Designing an antibody Fv against a single-stranded DNA-binding protein

The target was a single-stranded DNA-binding protein from Candidatus Pseudoruminococcus: MLNKVMLQGRLTDYPELKHTKSNKAVVDFFLAVEENRAVNGERNSNFFRCEAWGSTAEFICKYFEKGQQIIVDGRLSSNTYTDKDNVKRTNIFIVVEGVNFCGAKSSEAQQKEFENSFDTDMDVIS

Starting Fv, with heavy and light chains each numbered sequentially: VH: EVQLVESGGGLVKPGGSLRLSCAASGYTISNTGMHWVRQAPGKGLEWIGYINNIVGRLHYNEKFKTRFTISVDKAKNSAYLQMNSLRAEDTAVYYCTRDLFFSPSLDYWGQGTLVTVSS VL: DIQMTQSPSSLSASVGDRVTITCRASEDILNSLAWYQQKPGKVPKLLIYDASTLHTGVPSRFSGTGSGTDYTLTISSLQPEDVATYFCQQSYNIPRTFGQGTKLEIK

The predicted pose of the binder on its target:
Amino acid sequence: MLNKVMLQGRLTDYPELKHTKSNKAVVDFFLAVEENRAVNGERNSNFFRCEAWGSTAEFICKYFEKGQQIIVDGRLSSNTYTDKDNVKRTNIFIVVEGVNFCGAKSSEAQQKEFENSFDTDMDVIS
Amino acid sequence: EVQLVESGGGLVKPGGSLRLSCAASGYTISNTGMHWVRQAPGKGLEWIGYINNIVGRLHYNEKFKTRFTISVDKAKNSAYLQMNSLRAEDTAVYYCTRDLFFSPSLDYWGQGTLVTVSS
Amino acid sequence: DIQMTQSPSSLSASVGDRVTITCRASEDILNSLAWYQQKPGKVPKLLIYDASTLHTGVPSRFSGTGSGTDYTLTISSLQPEDVATYFCQQSYNIPRTFGQGTKLEIK
């Protein structure tokens, strides 16, 4: 089934690379995506939770910082848990599959290294 | 109207402690960041650290990490800077500043509160 | 830590002059640079972010350029109310760091 999301936004925080018990790289972050319209004279943002794994996580943490624009593509995922009040809750988040630099602020050297890194690491299945 | 009002500054002896408050009004701090920055008299600006209120994540300048603690009370729409083991070089005006995540920038600054550390 | 070095430390100029202030980072900061204005006795005010984007309500005589390690704030026609100290700031890495400031006076 088709499940694809594409967003351009800004990282709300400095990405922090973590590792699972099996030593898989992971990063969680929120993207701020600005609304096209101002409300009450202020622009508002929507905040989307993102999760990346493996070489994608390592790349995001290496080349992107808080406030920097990023283009992500991936898929929506969800999980369900029971909270302390015995109520089922559903978290919805984006699993990042692809990352791109955006705008005139990205360096050509960084984009070339990103492209070369993906070619080198494409044998790693996540 | 957006306002940030710092308070809790004053005169303190070396080795003492102070807790600074930053009361926000005109907006809700929950989906923002809050930074603390200081300016010694006649000197430049020095970043202390920040809290990301979306996830409650803290970041510190390593220079201050062992002595200073940033916290927030969302119910009071306020942020705090706990300063311990104060030294003479900590004498400065302390600002809280707002981060709306739309830019790597600090768009609104409080008026500051003066901390003087002196025998 | 990324060091930010401003030049000059101070300058005097006449009303109507074009004024240029530079800021050099010790490493590439990928345009994660802001400029602040601090008028005497006042708090800092954001002028420019992302190296070149003018903050809302800032007069169009202010502009920012640069990339990599070298950035410039320009005032195209100096006005009396522009007397201030100007600071650059990088936000690429923790700790966020400021330049030492440039004091601008009217001659």

All structures and effects described here are computed predictions, and none has been checked by experiment.

Round 1. With the starting design as template, heavy N52K and R98K were combined with light I94T. Heavy N52 had hydrogen-bonded to target D13 and the T12 backbone, heavy R98 grazed target E42, and light I94 lay against target Y14. The predicted effect was strongly negative. No reliable complex emerged, and no single mutation could be blamed.

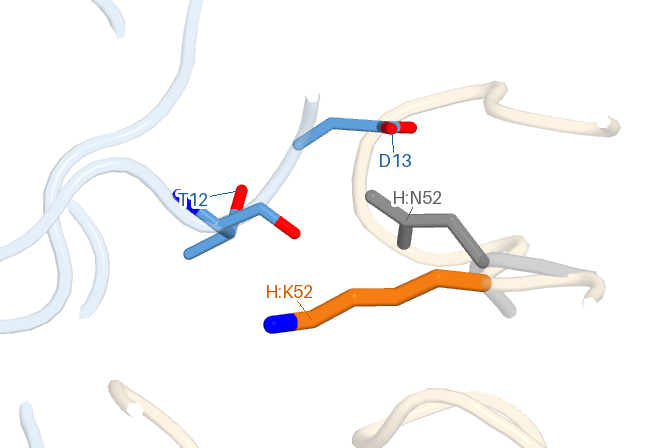
Heavy N52K overlaid on the template's pose near target T12 and D13, with the old side chain gray, the new one orange and target residues blue. In every panel, a dashed line is a polar contact in that particular model; some don't hold up in repeat predictions, and the text doesn't count them.

Round 2. Heavy I54Y and D99E accompanied light Y92F. Heavy I54 had rested on target T12, F30 and F47, heavy D99 formed a salt bridge with target K66, and light Y92 touched target E65. The variant ranked far lower, with no dependable pose. Tyrosine may have crowded the hydrophobic patch, or the longer acid may have misaligned the salt bridge.

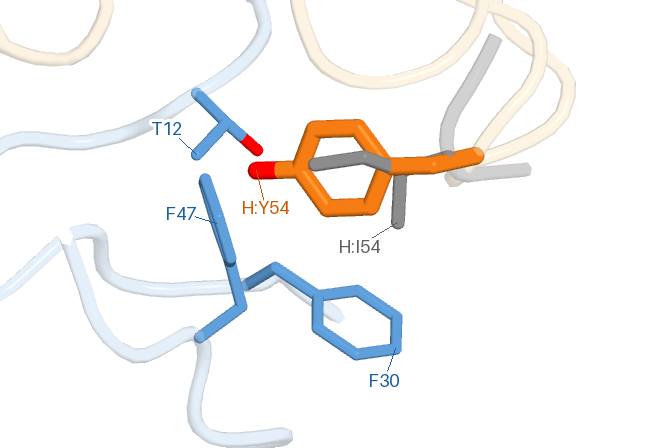
Heavy I54Y overlaid on the template's pose beside target T12, F30 and F47.

Round 3. Heavy R57P came with light L30Y and S91A. Heavy R57 had paired with target D13 and E16 and hydrogen-bonded to the Y14 backbone. Light L30 touched target Q110, and the light S91 backbone bonded to target Y14. Predicted binding was greatly reduced, and the Fv could not be placed reliably. Proline offers neither charge nor a hydrogen-bond donor, making it a plausible culprit.

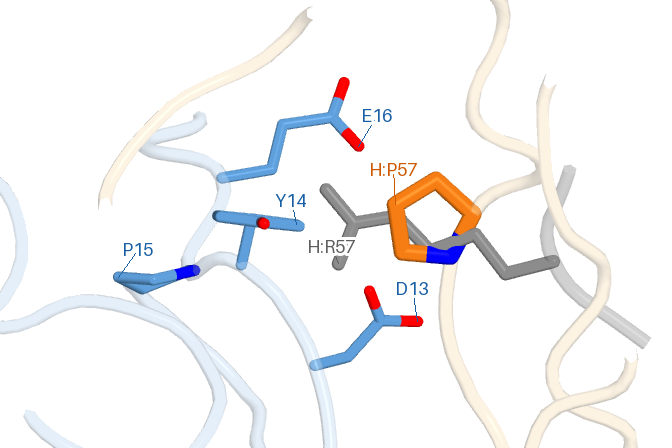
Heavy R57P overlaid on the template's pose along target D13 to E16.

Round 4. Leucine entered through heavy I54L, heavy F101L and light I94L. Heavy I54 had covered target T12, F30 and F47, heavy F101 met target T12, F47 and K66, and light I94 met target Y14. The set was predicted to be beneficial and became the template. The leucines kept these contacts except that with K66, while heavy F102 lost a backbone hydrogen bond to target R10. A better hydrophobic fit was possible, but the contacts did not explain the gain.

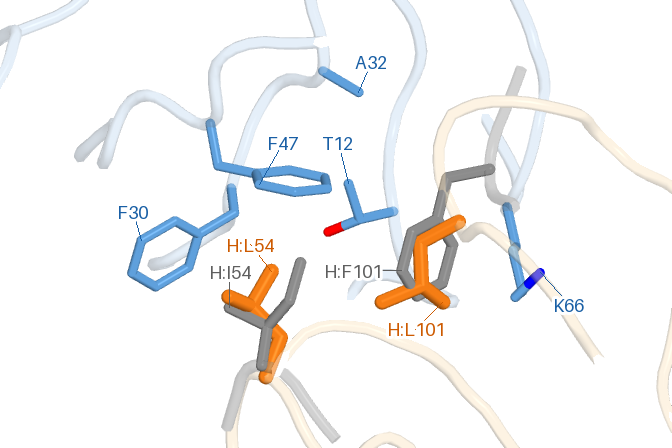
Heavy F101L and I54L near target T12, F30, F47 and K66.

Round 5. Heavy G33A, at a position without steady target contact, was paired with light L30F, where leucine now only brushed target Q68, K105 and Q110. The pair ranked higher and was carried forward. Light F30 settled against the target's helical Q110, and heavy F102 gained contact with target R43. The ring may have filled a gap, though alanine could also have helped by stiffening CDR-H1.

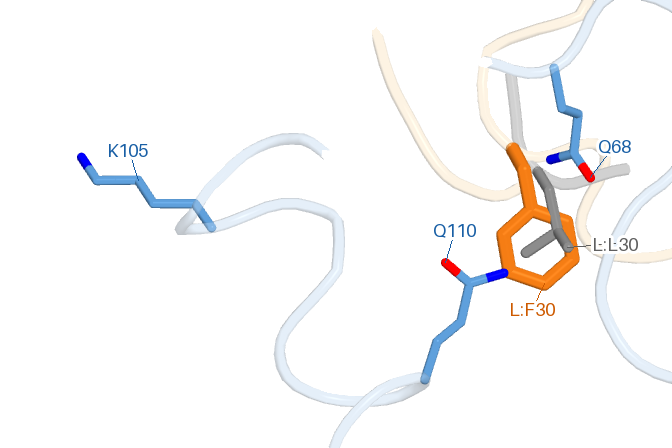
Light L30F near target Q68, K105 and Q110.

Round 6. Heavy D99E and light Y92F returned, now with heavy S103T. Heavy D99 had paired with target K66, light Y92 lay on target E65 and Q68, and heavy S103 skimmed target R10 and R43. The combination was predicted to be highly deleterious and gave no credible pose. The mutations shared with round 2 were suspect despite being conservative, but they were never separated.

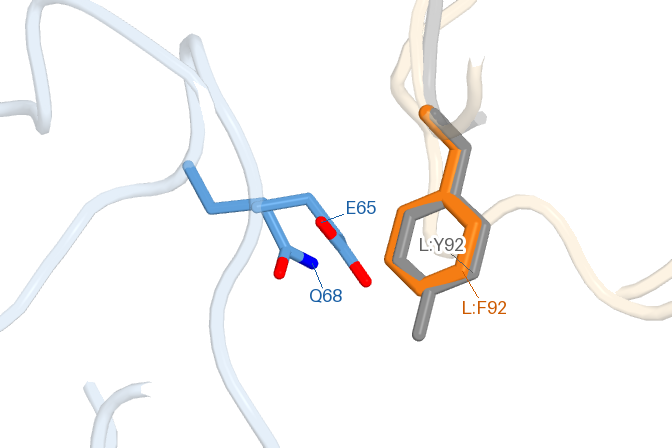
Light Y92F overlaid on the template's pose beside target E65 and Q68.

Round 7. Heavy Y50H joined light F30M and L94E. Heavy Y50 had hydrogen-bonded to target D13 and leaned on Y14 and K66, while light F30 and L94 touched target Q110 and Y14, respectively. This variant ranked much lower. Heavy H50 bonded to target K66 instead of D13, and light M30 scarcely reached target Q110. Light E94 formed a salt bridge with target K66 as heavy D99 lost its own, suggesting that the new acid merely competed for the lysine.

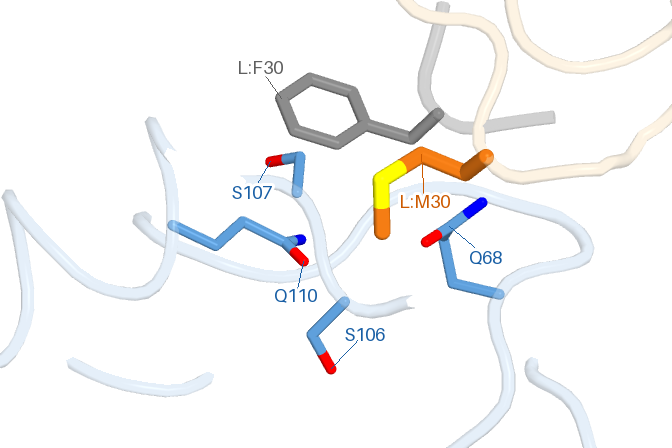
Light F30M near target Q68, S106, S107 and Q110.

Round 8. The mutations were heavy L101T and light S91I and L94F. Heavy L101 had sat on target T12 and F47, and both light residues engaged target Y14. Predicted binding was sharply reduced, with no trustworthy pose. Threonine may have covered the hydrophobic patch poorly, or the bulkier light residues may have crowded target Y14.

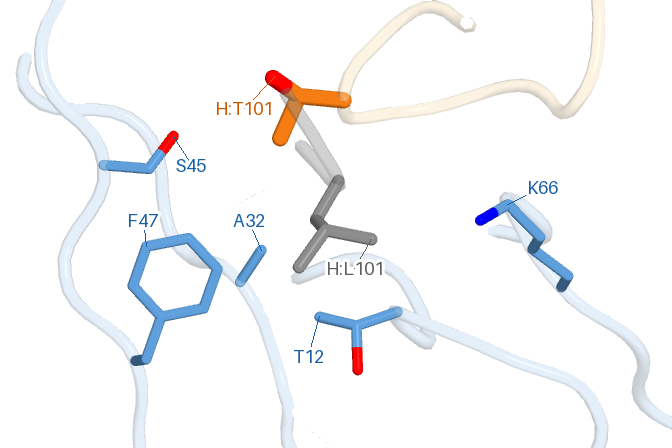
Heavy L101T near target T12, A32, F47 and K66.

Round 9. Heavy D99G and S103A were tried with light F30Y. Heavy D99 had paired with target K66, heavy S103 grazed target R10 and R43, and light F30 rested on target Q110. The predicted effect was markedly negative. Neither new heavy residue held a contact, and light Y30 only brushed target Q68 and S106. Heavy N52 and L54 also lost target T12, and heavy R57 its salt bridge to target D13, so losing the K66 anchor may have loosened the wider interface.

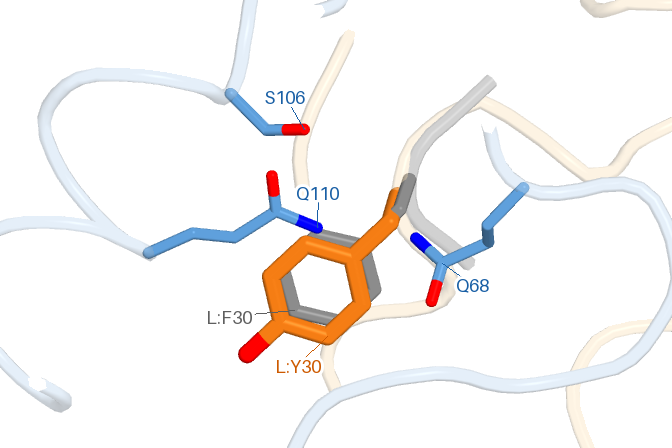
Light F30Y near target Q68, S106 and Q110.

Round 10. Heavy R57Y and S103H came with light T56S. Heavy R57 had bound target D13, E16 and the Y14 backbone, heavy S103 was marginal at target R10 and R43, and light T56 had no steady partner. The design ranked lower. Heavy Y57 simply lay against target D13, heavy H103 grazed target R10, and neighboring CDR-H3 contacts were lost. Removing a positive charge from this acidic loop probably contributed.

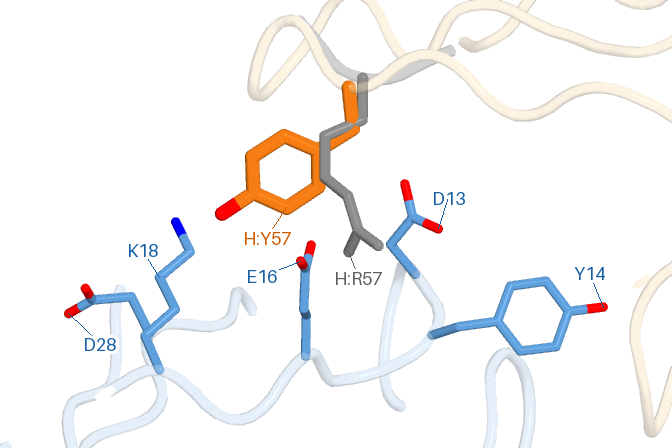
Heavy R57Y near target D13, Y14 and E16.

Round 11. Heavy L54S altered the residue covering target T12, F30 and F47, and light D50Y the salt-bridge partner of target R10. The pair was predicted to be strongly deleterious. No convincing complex formed, perhaps because hydrophobic cover and a charge pair were removed together.

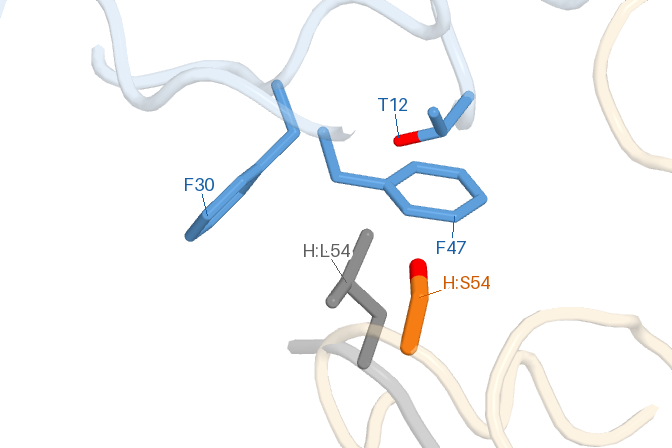
Heavy L54S beside target T12, F30 and F47.

Round 12. Light D50W, again at the partner of target R10, accompanied light N93F, where asparagine had skimmed target Y14 and E65. Predicted binding was reduced. Light W50 lay against target R10 and light F93 remained peripheral, while heavy P104 lost target R10 and heavy F102 lost target E34 and R43. Packing on the arginine seemed a poor substitute for pairing with its charge.

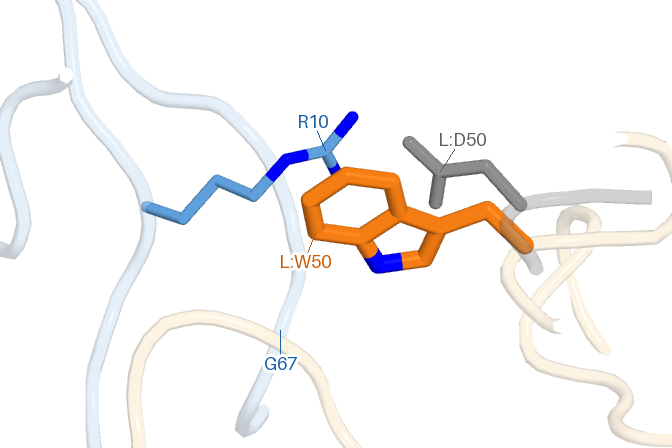
Light D50W near target R10 and G67.

Round 13. The heavy chain received N52D, L101F and S103R. Heavy N52 had bonded to target T12 and D13, heavy L101 touched target T12 and F47, and heavy S103 grazed target R10 and R43. The predicted effect was negative. Heavy F101 kept the leucine's contacts and heavy R103 gained a salt bridge to target E34, but heavy D52 lost the hydrogen bonds and faced target D13. That repulsion likely outweighed the gain.

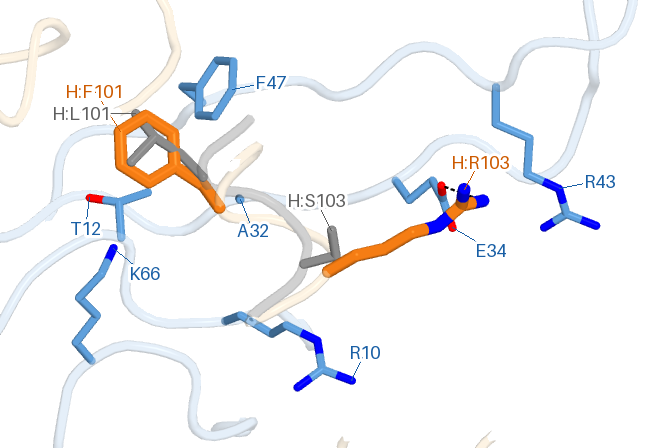
Heavy L101F and S103R near target R10, T12, E34, R43 and F47.

Round 14. Heavy L54Y and L101I changed leucines that both touched target T12 and F47, with heavy L54 also reaching target F30. The variant ranked far lower and lacked a reliable pose. As in round 2, tyrosine may have been too large, though isoleucine's different branching could also have mattered.

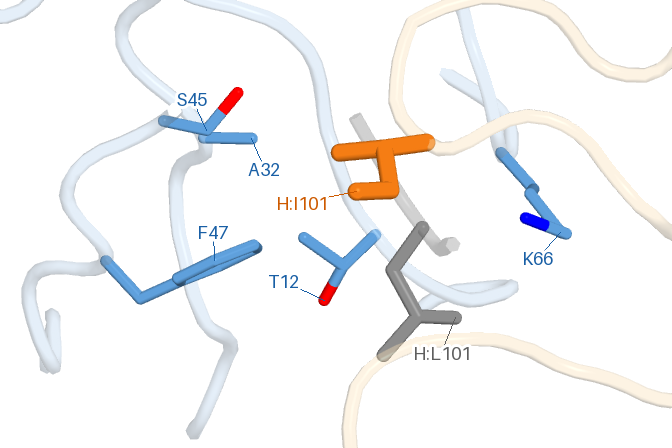
Heavy L101I near target T12, A32, F47 and K66.

Round 15. Heavy L54R, over target T12, F30 and F47, was combined with light D50W, opposite target R10. Predicted binding was severely reduced, and no dependable pose remained. Since light D50W had retained a pose in round 12, the charge placed on the hydrophobic patch was the likelier cause.

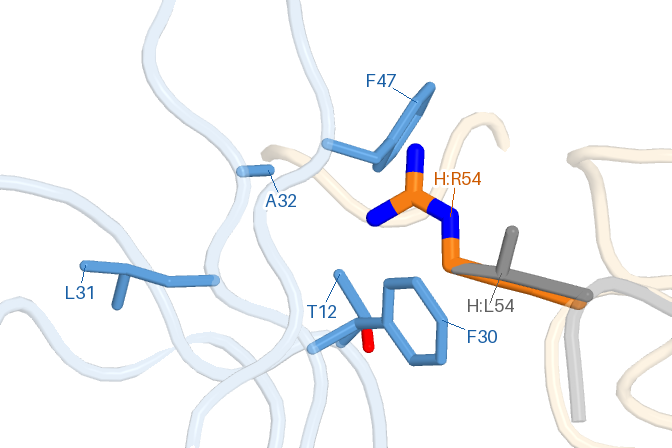
Heavy L54R overlaid on the template's pose beside target T12, F30 and F47.

Round 16. Heavy S105G accompanied light S91E and L94V. Heavy S105 had no steady partner, while the light S91 backbone and light L94 side chain both engaged target Y14. Predicted binding was improved, and this became the template. Both light positions kept their contacts, and target Y14 gained packing from heavy H59 and a hydrogen bond from light R96. Heavy F102 took over target F47 from heavy L101. A closer fit around Y14 was a plausible reason, though no mutation could be credited alone.

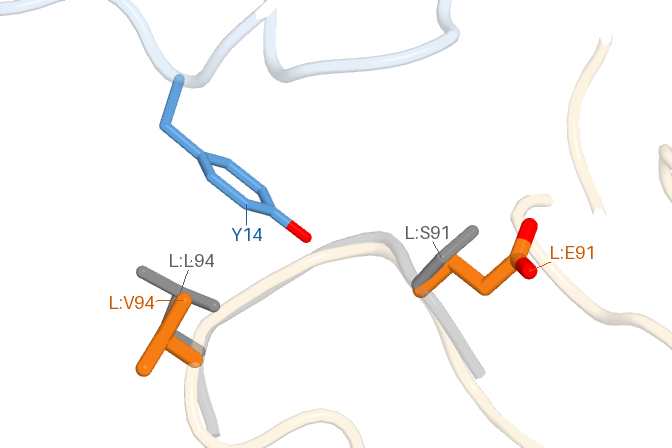
Light S91E and L94V around target Y14.

Round 17. Heavy V55Y and F102E were combined with light D50W. Heavy V55 had touched target F30, heavy F102 spanned target E34, R43, N44, S45 and F47, and light D50 paired with target R10. The predicted effect was strongly negative. Heavy Y55 made new hydrogen bonds to target T12, D13 and F30, but heavy E102 retained only target S45 and F47, and light W50 moved to target G67 and Q68. Heavy Y50 and N52 also lost contacts, suggesting a shift that the new bonds could not offset.

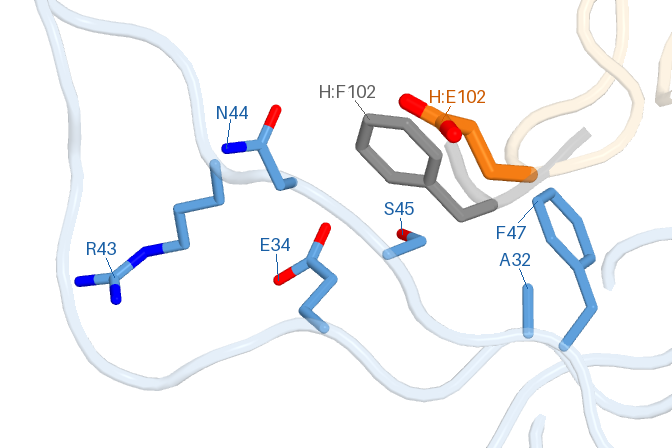
Heavy F102E near target E34, R43, N44, S45 and F47.

The round 16 design was the best overall, ranking far higher than the start with a confidently predicted interface. It carried heavy G33A, I54L, F101L and S105G, and light L30F, S91E and I94V.

Final sequences: VH: EVQLVESGGGLVKPGGSLRLSCAASGYTISNTAMHWVRQAPGKGLEWIGYINNLVGRLHYNEKFKTRFTISVDKAKNSAYLQMNSLRAEDTAVYYCTRDLLFSPGLDYWGQGTLVTVSS VL: DIQMTQSPSSLSASVGDRVTITCRASEDIFNSLAWYQQKPGKVPKLLIYDASTLHTGVPSRFSGTGSGTDYTLTISSLQPEDVATYFCQQEYNVPRTFGQGTKLEIK

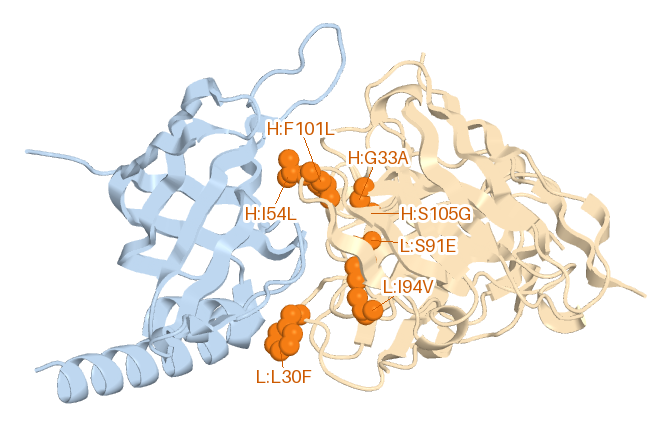
The final complex, with the target pale blue, the binder pale orange and side chains differing from the start as orange spheres.

The predictions favored polar partners for the target's D13 to E16 loop: heavy Y50, N52 and H59 hydrogen-bonding to D13, and heavy R57 pairing with D13 and E16. Target K66 was best served by aspartate at heavy 99, and target R10 by aspartate at light 50. The patch at target T12, F30 and F47 suited medium-sized aliphatic residues at heavy 54, 55 and 101, with heavy F102 spread across the adjoining strands. Target Y14 suited an aliphatic residue at light 94 and hydrogen bonds from light R96 and the light 91 backbone, while target Q110 suited phenylalanine at light 30.

The predictions disfavored an acid facing target D13, a second acid competing for target K66, aromatics replacing the charged anchors, and small polar, charged or oversized residues at heavy 54. Because mutations always came in groups, these preferences remain inferences.